How can a binder grip a surface that mixes glycine-containing loops, aromatic rings and charged side chains? Covering the greasy parts is favorable, but each polar group that loses its water needs a new partner. That is the problem this site on lysophospholipase-like protein 1 poses for a nanobody. All structures and binding outcomes here are computer predictions, not measurements.

The target sequence is: MAAVPSAVHLPRCVVSPTGRHSASLIFLHGSGHSGQGQREWIKHVLNQDLTFQHIKIIYPTAPSRPYTPLKGGLSNVWFDRFKISMDCPEHLESIDSMCQVLSGLIDEEVKTGIQKSRILIGGFSMGGCMAMHLAYRSHPDVAGVFVLSGFLNKASVVYQDLQQGGRMLPELFQCHGSADNLVLHAWGKETNSKLKSLGVSTTFHSLPNLNHELNKTELEKLKSWILTRLPGETDGQSE

The starting nanobody is: EVQLVESGGGVVQPGGSLRLSCVASRIIFRTFQFAWYRQTPGNQRDWLATINFNDITSYADSVKGRFTVSRDNAKNTVYLQMNSLRPEDTALYYCRDSFLGYWGQGTLVTVSS

Modelled complex:
Amino acid sequence: MAAVPSAVHLPRCVVSPTGRHSASLIFLHGSGHSGQGQREWIKHVLNQDLTFQHIKIIYPTAPSRPYTPLKGGLSNVWFDRFKISMDCPEHLESIDSMCQVLSGLIDEEVKTGIQKSRILIGGFSMGGCMAMHLAYRSHPDVAGVFVLSGFLNKASVVYQDLQQGGRMLPELFQCHGSADNLVLHAWGKETNSKLKSLGVSTTFHSLPNLNHELNKTELEKLKSWILTRLPGETDGQSE
Amino acid sequence: EVQLVESGGGVVQPGGSLRLSCVASRIIFRTFQFAWYRQTPGNQRDWLATINFNDITSYADSVKGRFTVSRDNAKNTVYLQMNSLRPEDTALYYCRDSFLGYWGQGTLVTVSS
């Protein structure tokens, strides 16, 4: 099953580790953006790339496809949706198709010698949603999941899959701006609460007065969390 | 937050041309995708054109060949060149950042003799 999705090779932008590669992080952009755009946005906010001694960071670009909220206009999206709202069904066919494609990217990293327990998956907005589907439904053995300004629909199949229980689930790091008027803060909060009730170990950082955007505080918190989930092989926790 | 301001609308005869501008602020403009929409009274906004960060463009069938979207990253500006205008192109025209989803205020285009 995973062999077929690896034939679809998404373009990607990569930030190499400064030392020996022993872990990887996949960072999924929001709707209408790109891997290069996500990297450049982070670089602008931090005044340098998000970079680590031992972690390769992969910024794939979603395929350009018709997007229903744009009335069929082409956009770089991981999946289609009927509208930007918690209160509608998911477009499961496109989500599942993209889960297969992104599983191919994970398989590539594993083939280079990186264990899944040393891979983080996460993203901004739609990318955060995609990351939750990918991790909780297809790759529960990843090191963790991060979601920046993202949400799951109330009827998401992620919740249905997690209700089956009896397995370890990747930890969730989640941030959301309190002033976000595009993806409401309440949507992110509800997503975090539901995942917690289903057994996910979660953190939720409410960022004061932040809109649907990234800021330095958020990215510094994310960087710290990444290091707790993907420590260096020589115990980088000795600080 | 993103701010988008459209301009360049006006009254034009059928067959004429207009160029709309959309100036964006408070963003890293070069990383954003933008789109143009239009709206007639009582209807939803209709997508017309999109331009991504690499200048790749797409168009709705109703305007393909007549409208051209472009961008100037140095000026933080997106353009919509409208040629061979028809009375059915009369509408309020909006730009939108397709990444974060912010809208401009709109600029009116009227095509009539």
């Amino acid at each position: 099953m995973a062999a077929v999705p690896s034939a679809v090779h998404l373009p990607r932008c990569v930030v190499s580790p400064t030392g020996r590669h022993s872990a990887s992080l996949i960072f999924l952009h929001g709707s209408g953006h790109s891997g290069q755009g996500q990297r450049e946005w982070i670089k602008h906010v931090l005044n340098q790339d998000l970079t680590f001694q031992h972690i390769k960071i992969i910024y794939p670009t979603a395929p350009s496809r018709p997007y229903t909220p744009l009335k069929g206009g082409l956009s770089n999206v991981w999946f289609d949706r009927f509208k930007i709202s918690m209160d509608c069904p998911e477009h499961l066919e496109s989500i599942d198709s993209m889960c297969q494609v992104l599983s191919g990217l994970i398989d590539e990293e594993v083939k280079t010698g990186i264990q899944k327990s040393r891979i983080l998956i996460g993203g901004f907005s739609m990318g955060g949603c995609m990351a939750m589907h990918l991790a909780y439904r297809s790759h529960p053995d990843v090191a963790g999941v991060f979601v920046l300004s993202g949400f799951l629909n109330k009827a998401s199949v992620v919740y249905q899959d997690l209700q089956q229980g009896g397995r370890m689930l990747p930890e969730l790091f989640q941030c959301h701006g309190s002033a976000d008027n595009l993806v409401l803060h309440a949507w992110g909060k509800e997503t975090n609460s539901k995942l917690k009730s289903l057994g996910v170990s979660t953190t939720f950082h409410s960022l004061p007065n932040l809109n649907h955007e990234l800021n330095k505080t958020e990215l510094e918190k994310l960087k710290s969390w990444i290091l707790t989930r993907l420590p260096g092989e020589t115990d980088g926790q000795s600080e | 937050e993103v701010q988008l301001v459209e301009s360049g609308g006006g009254v034009v005869q059928p067959g004429g041309s207009l160029r709309l501008s959309c100036v964006a602020s408070r963003i890293i403009f070069r990383t954003f995708q933008f789109a143009w929409y239009r709206q007639t009274p009582g209807n939803q906004r209709d997508w017309l054109a999109t331009i991504n960060f690499n200048d790749i463009t797409s168009y709705a069938d109703s305007v393909k060949g007549r409208f051209t979207v472009s961008r100037d990253n140095a000026k933080n500006t997106v353009y919509l060149q409208m040629n061979s205008l028809r009375p059915e192109d009369t509408a309020l025209y909006y730009c939108r950042d397709s990444f974060l989803g912010y809208w401009g205020q709109g600029t009116l285009v009227t095509v009539s003799s």

Numbering runs sequentially along each chain, not by an antibody scheme. Each mutant is made from the current lead, the best design so far, and compared with it.

Is changing leucine 100 to asparagine, in the binding loop CDR3, likely to gain or lose affinity? It is predicted to gain. The starting nanobody has no reliable placement on the target, whereas the mutant's Asn100 hydrogen-bonds to the backbone of target His212. An amide can pair with backbone groups as leucine's side chain cannot, which may anchor the loop. This mutant becomes the current lead.

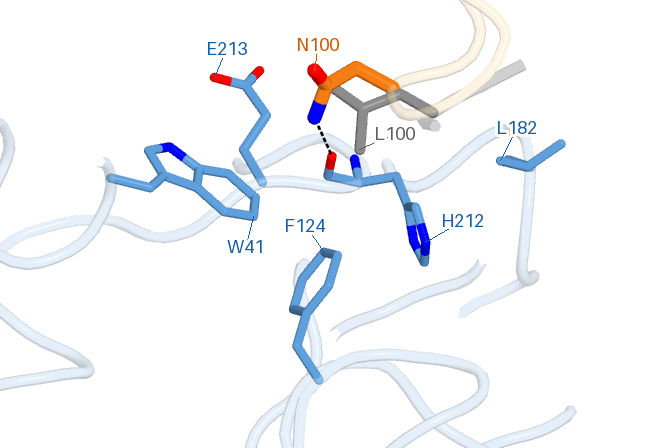
Leucine 100 to asparagine, with the old side chain gray, the new one orange, and target residues including His212 and Glu213 blue. Throughout, dashed lines are the polar contacts of just the one model drawn; the description keeps to bonds found in a majority of the models.

Does phenylalanine 53 to threonine, in CDR2, improve recognition of the target? No, predicted recognition worsens greatly, and the edit is dropped. The binder's Phe53 rests against target His33, Ser34 and Asn76, while the mutant cannot be placed with confidence. Threonine is probably too small to cover that patch.

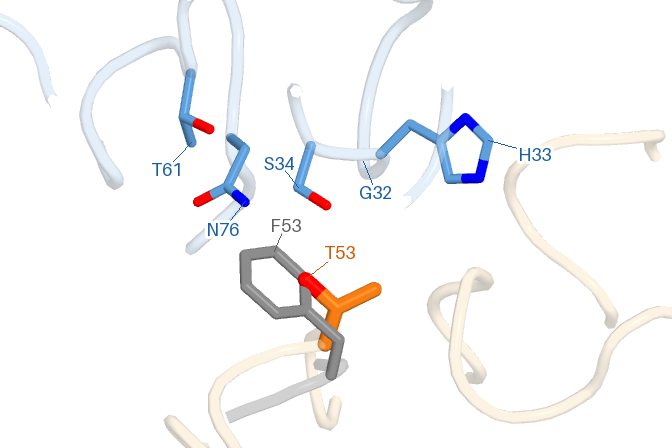
Phenylalanine 53 to threonine, with target His33, Ser34 and Asn76.

True or false: changing threonine 31 to aspartate and phenylalanine 32 to tyrosine, both in CDR1, loosens binding? True, modelled binding is far weaker, so neither edit stays. In the current lead, Thr31 hydrogen-bonds to target His33 and touches Gly37 and Glu40, while Phe32 lies against target His33 and Trp41. The mutant has no dependable pose. Aspartate may be repelled by target Glu40, but this pair cannot show which edit is responsible.

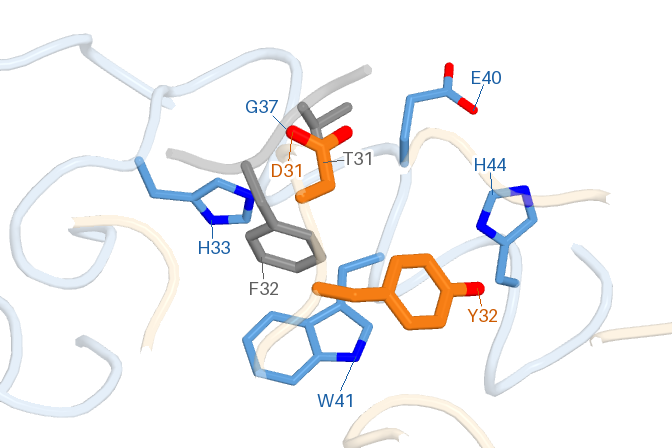
Threonine 31 to aspartate and phenylalanine 32 to tyrosine, with target His33, Glu40 and Trp41.

Should threonine 31 to glutamine raise or lower affinity? It is expected to lower it sharply, and threonine stays. No convincing arrangement replaces the contacts with target His33, Gly37 and Glu40. Glutamine is neutral, so charge is not the only hazard here; a short hydroxyl-bearing side chain may simply fit best against the target's helix.

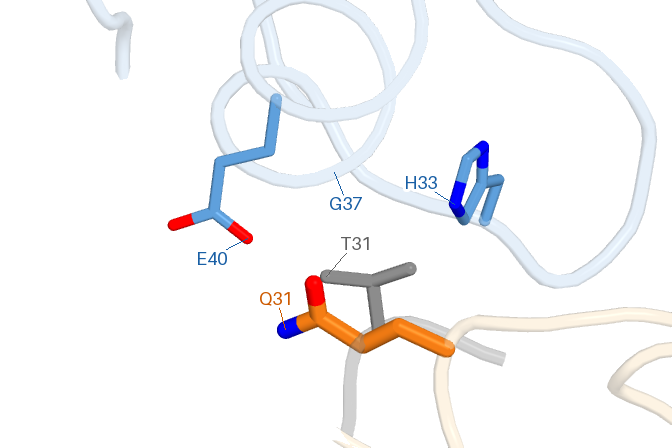
Threonine 31 to glutamine, with target His33, Gly37 and Glu40.

Do isoleucine 28 to leucine in CDR1 and serine 98 to isoleucine in CDR3 improve recognition? Yes, computed recognition improves greatly, and both enter the current lead. Binder position 28 keeps target Trp41 and trades His44 for Glu40. Where the binder's Ser98 only grazes target Leu182, Ile98 makes a hydrophobic contact with target Leu70. Elsewhere, binder Arg26 gains a salt bridge to target Glu213 and binder Ile27 meets target His44, though binder Thr31 leaves target Glu40. The loops seem to settle differently, and neither edit can take the credit alone.

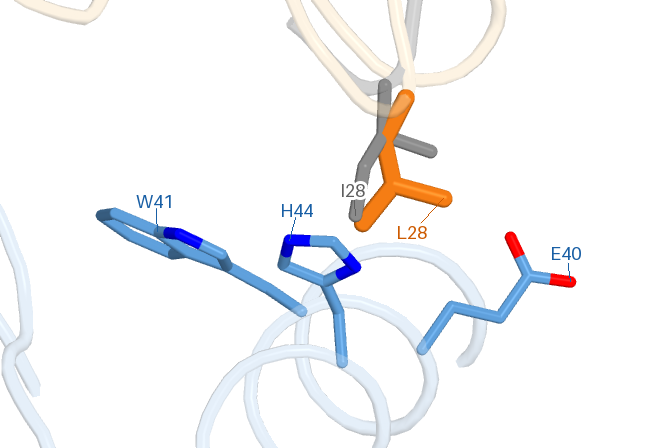
Isoleucine 28 to leucine, with target Glu40, Trp41 and His44.

True or false: with phenylalanine 32 to tyrosine alone, the mutant binds less tightly than the current lead? True, it is predicted to bind far less tightly and is set aside. The binder's ring keeps target His33 but loses Trp41. Binder Arg26 loses its salt bridge and binder Phe99 leaves target Ser31, although binder Ser58 gains target Leu74. The added hydroxyl may be hard to accommodate beside the target's rings.

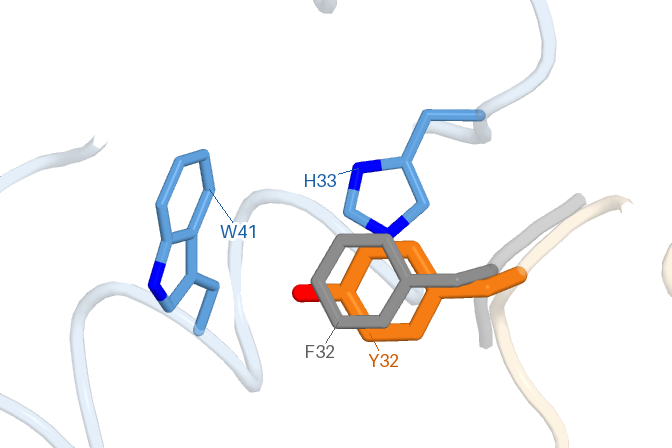
Phenylalanine 32 to tyrosine, with target His33 and Trp41.

Is asparagine 52 to methionine, in CDR2, likely to gain or lose affinity? A large loss is predicted, so asparagine remains. A hydrogen bond to the backbone of target Leu74 gives way to packing against Leu74 and Ser75. The binder also loses its Arg26 salt bridge, its Phe32 contact with target Trp41 and its Phe53 contact with target Asn76. A longer, greasy side chain appears a poor substitute for a polar partner here.

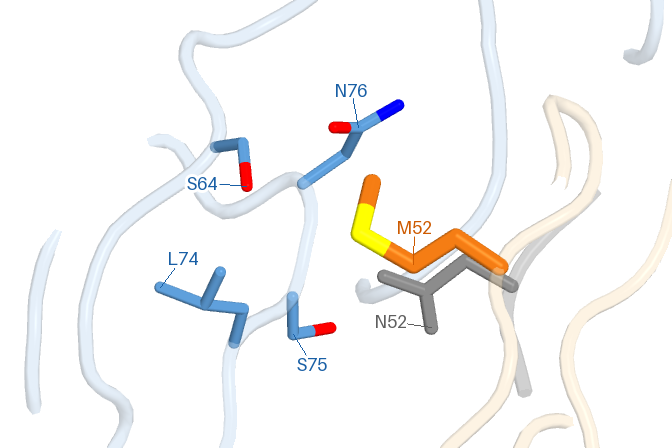
Asparagine 52 to methionine, with target Leu74, Ser75 and Asn76.

Does phenylalanine 99 to tryptophan, in CDR3, confer better recognition? No, modelled recognition is much worse, and the edit is discarded. Both side chains touch target Gly30, His33, Trp41 and Phe124, but tryptophan loses Ser31. New contacts form elsewhere with target Gly32, Lys71 and Leu74, while binder Arg26, Leu28 and Phe32 part from target Glu213, Glu40 and Trp41, respectively. The larger ring may push the nanobody into a poorer position.

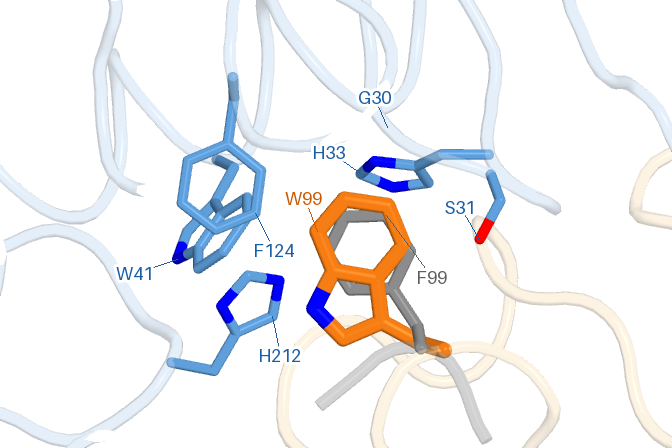
Phenylalanine 99 to tryptophan, with target Ser31, His33, Trp41 and Phe124.

True or false: phenylalanine 99 to valine weakens binding? False; predicted binding is tighter, and this mutant becomes the current lead. Valine touches target Gly32 and His33, giving up the ring's other partners. Binder Gln33 now nestles against target Gly32 and Ser75, and Asp46 in the binder's framework forms a salt bridge with target Lys71. Binder Phe32 and Ile98 lose their packing against target Trp41 and Leu70, respectively. Together with the tryptophan result, this suggests that less bulk here lets other residues settle closer.

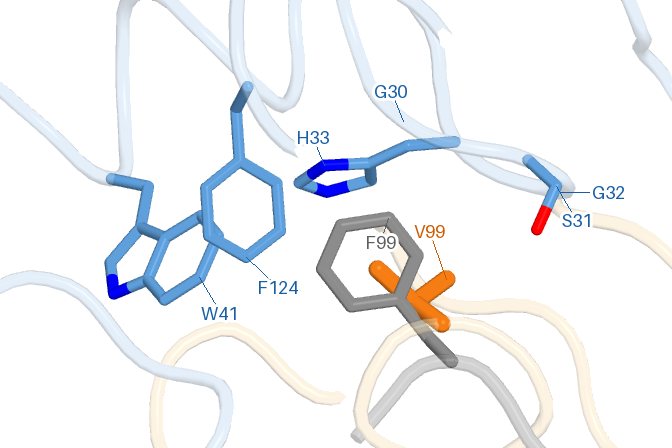
Phenylalanine 99 to valine, with target Gly32, His33, Trp41 and Phe124.

Would tyrosine 102 to tryptophan, in CDR3, raise or lower affinity? Likely neither; computed affinity roughly holds, and the current lead keeps tyrosine. Tryptophan still lies against target Glu213 and adds contact with Asn211, but loses the hydrogen bond to Glu213. The gain and loss may cancel.

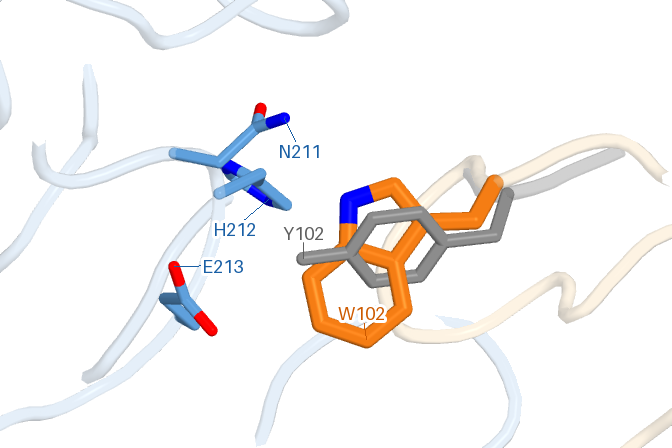
Tyrosine 102 to tryptophan, with target Asn211, His212 and Glu213.

Do isoleucine 27 to valine and glutamine 33 to arginine, both in CDR1, improve recognition? No, predicted recognition falls steeply, and neither is kept. Binder Ile27 touches target His44, while binder Gln33 sits against target Gly32 and hydrogen-bonds to Ser75 and the Leu74 backbone. The mutant has no trustworthy placement. Arginine may be too long for that network, or valine too short for its contact, but the effects cannot be separated.

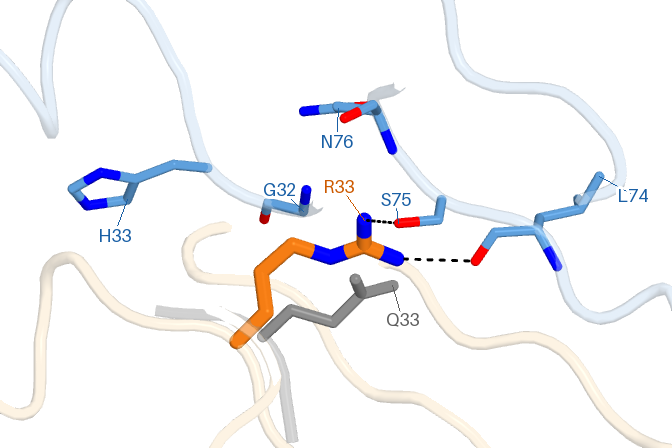
Glutamine 33 to arginine, with target Gly32, Leu74 and Ser75.

True or false: serine 58 to valine, in CDR2, makes binding less tight? True, modelled binding is much weaker, and serine stays. Serine touches target Gly73 and Leu74 and hydrogen-bonds to the Leu74 backbone; valine retains only Gly73. Binder Asn52 loses the hydrogen bond it now makes to target Asn76, and binder Phe53 leaves target His33, despite new packing elsewhere on target Leu70 and Lys71. This stretch of target backbone probably needs a small polar neighbor.

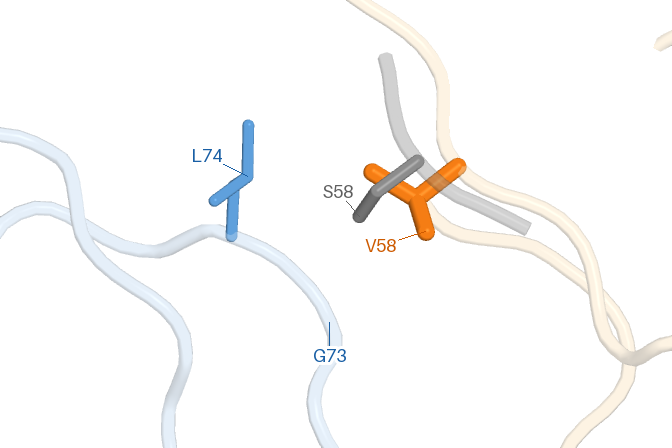
Serine 58 to valine, with target Gly73 and Leu74.

Is asparagine 100 to aspartate likely to gain or lose affinity? It is expected to lose, and the current lead stands. Aspartate touches target Trp41 instead of bonding to the His212 backbone. Binder Phe32 regains target Trp41, but binder Tyr102 stops packing against target Glu213. Neither aspartate's nor leucine's side chain can donate a hydrogen bond, which may explain why asparagine outdoes both.

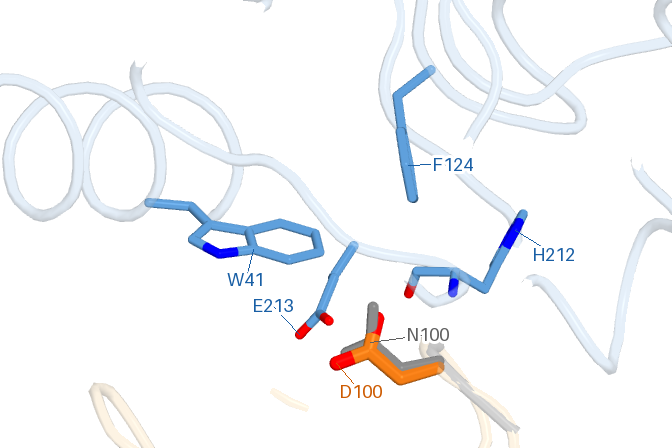
Asparagine 100 to aspartate, with target Trp41, His212 and Glu213.

Does pairing phenylalanine 32 to tyrosine with isoleucine 98 to lysine improve recognition? No, computed recognition is far worse, and both are dropped. In the current lead, Phe32 rests on target His33 and Ile98 only brushes target Ser31 and Leu70. The mutant cannot be reliably positioned, so contacts do not explain the loss. Tyrosine already fares badly alone in an earlier lead, leaving lysine's share unknown.

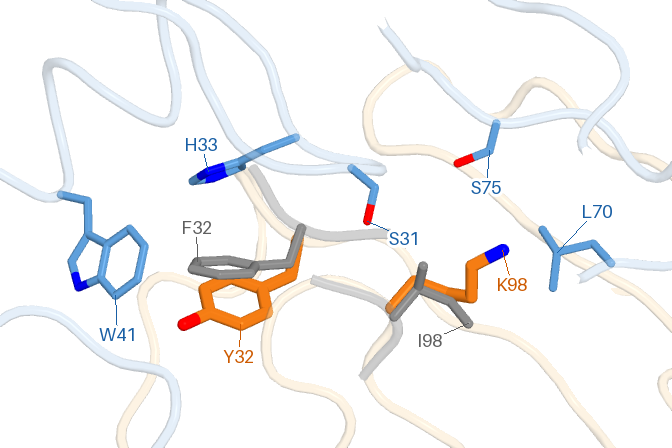
Isoleucine 98 to lysine and phenylalanine 32 to tyrosine, laid onto the earlier design's pose, with target Ser31, His33, Trp41 and Leu70.

Which design is best overall? It is the nanobody carrying Leu28, Ile98, Val99 and Asn100, which has a confidently modelled interface and is predicted to bind far better than the start.

Its sequence is: EVQLVESGGGVVQPGGSLRLSCVASRILFRTFQFAWYRQTPGNQRDWLATINFNDITSYADSVKGRFTVSRDNAKNTVYLQMNSLRPEDTALYYCRDIVNGYWGQGTLVTVSS

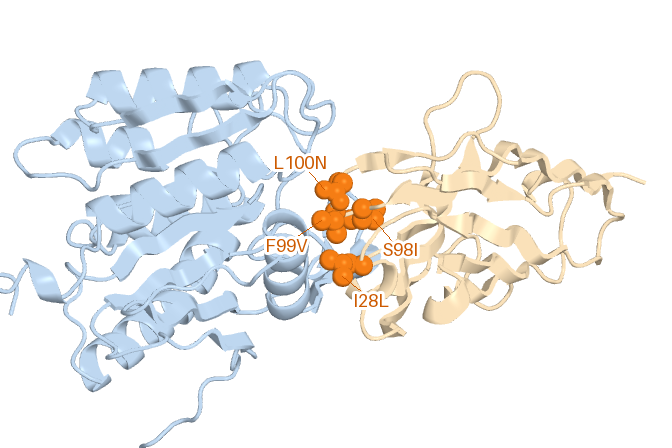
The final complex, with the target pale blue, the binder pale orange and side chains that differ from the start as orange spheres.

What does this target want from a binder? The predictions favor hydrophobic side chains at binder positions 27 and 28, against target His44 and Trp41, and phenylalanines at 32 and 53 around target His33, with a compact valine at 99. They favor neutral hydrogen-bonding residues at the polar spots: binder Thr31 for target His33, binder Gln33, Asn52 and Ser58 for the target's Leu74 to Asn76 strand, and binder Asn100 for the target's His212 backbone. Binder position 102 accepts tyrosine or tryptophan. Binder Arg30 and Asp46 add salt bridges and Trp47 adds packing, though no edit tests them. The predictions disfavor greasy replacements at binder positions 52 and 58, a longer side chain at 31, a hydroxyl on the ring at 32, a small residue at 53, extra bulk at 99 and a negative charge at 100.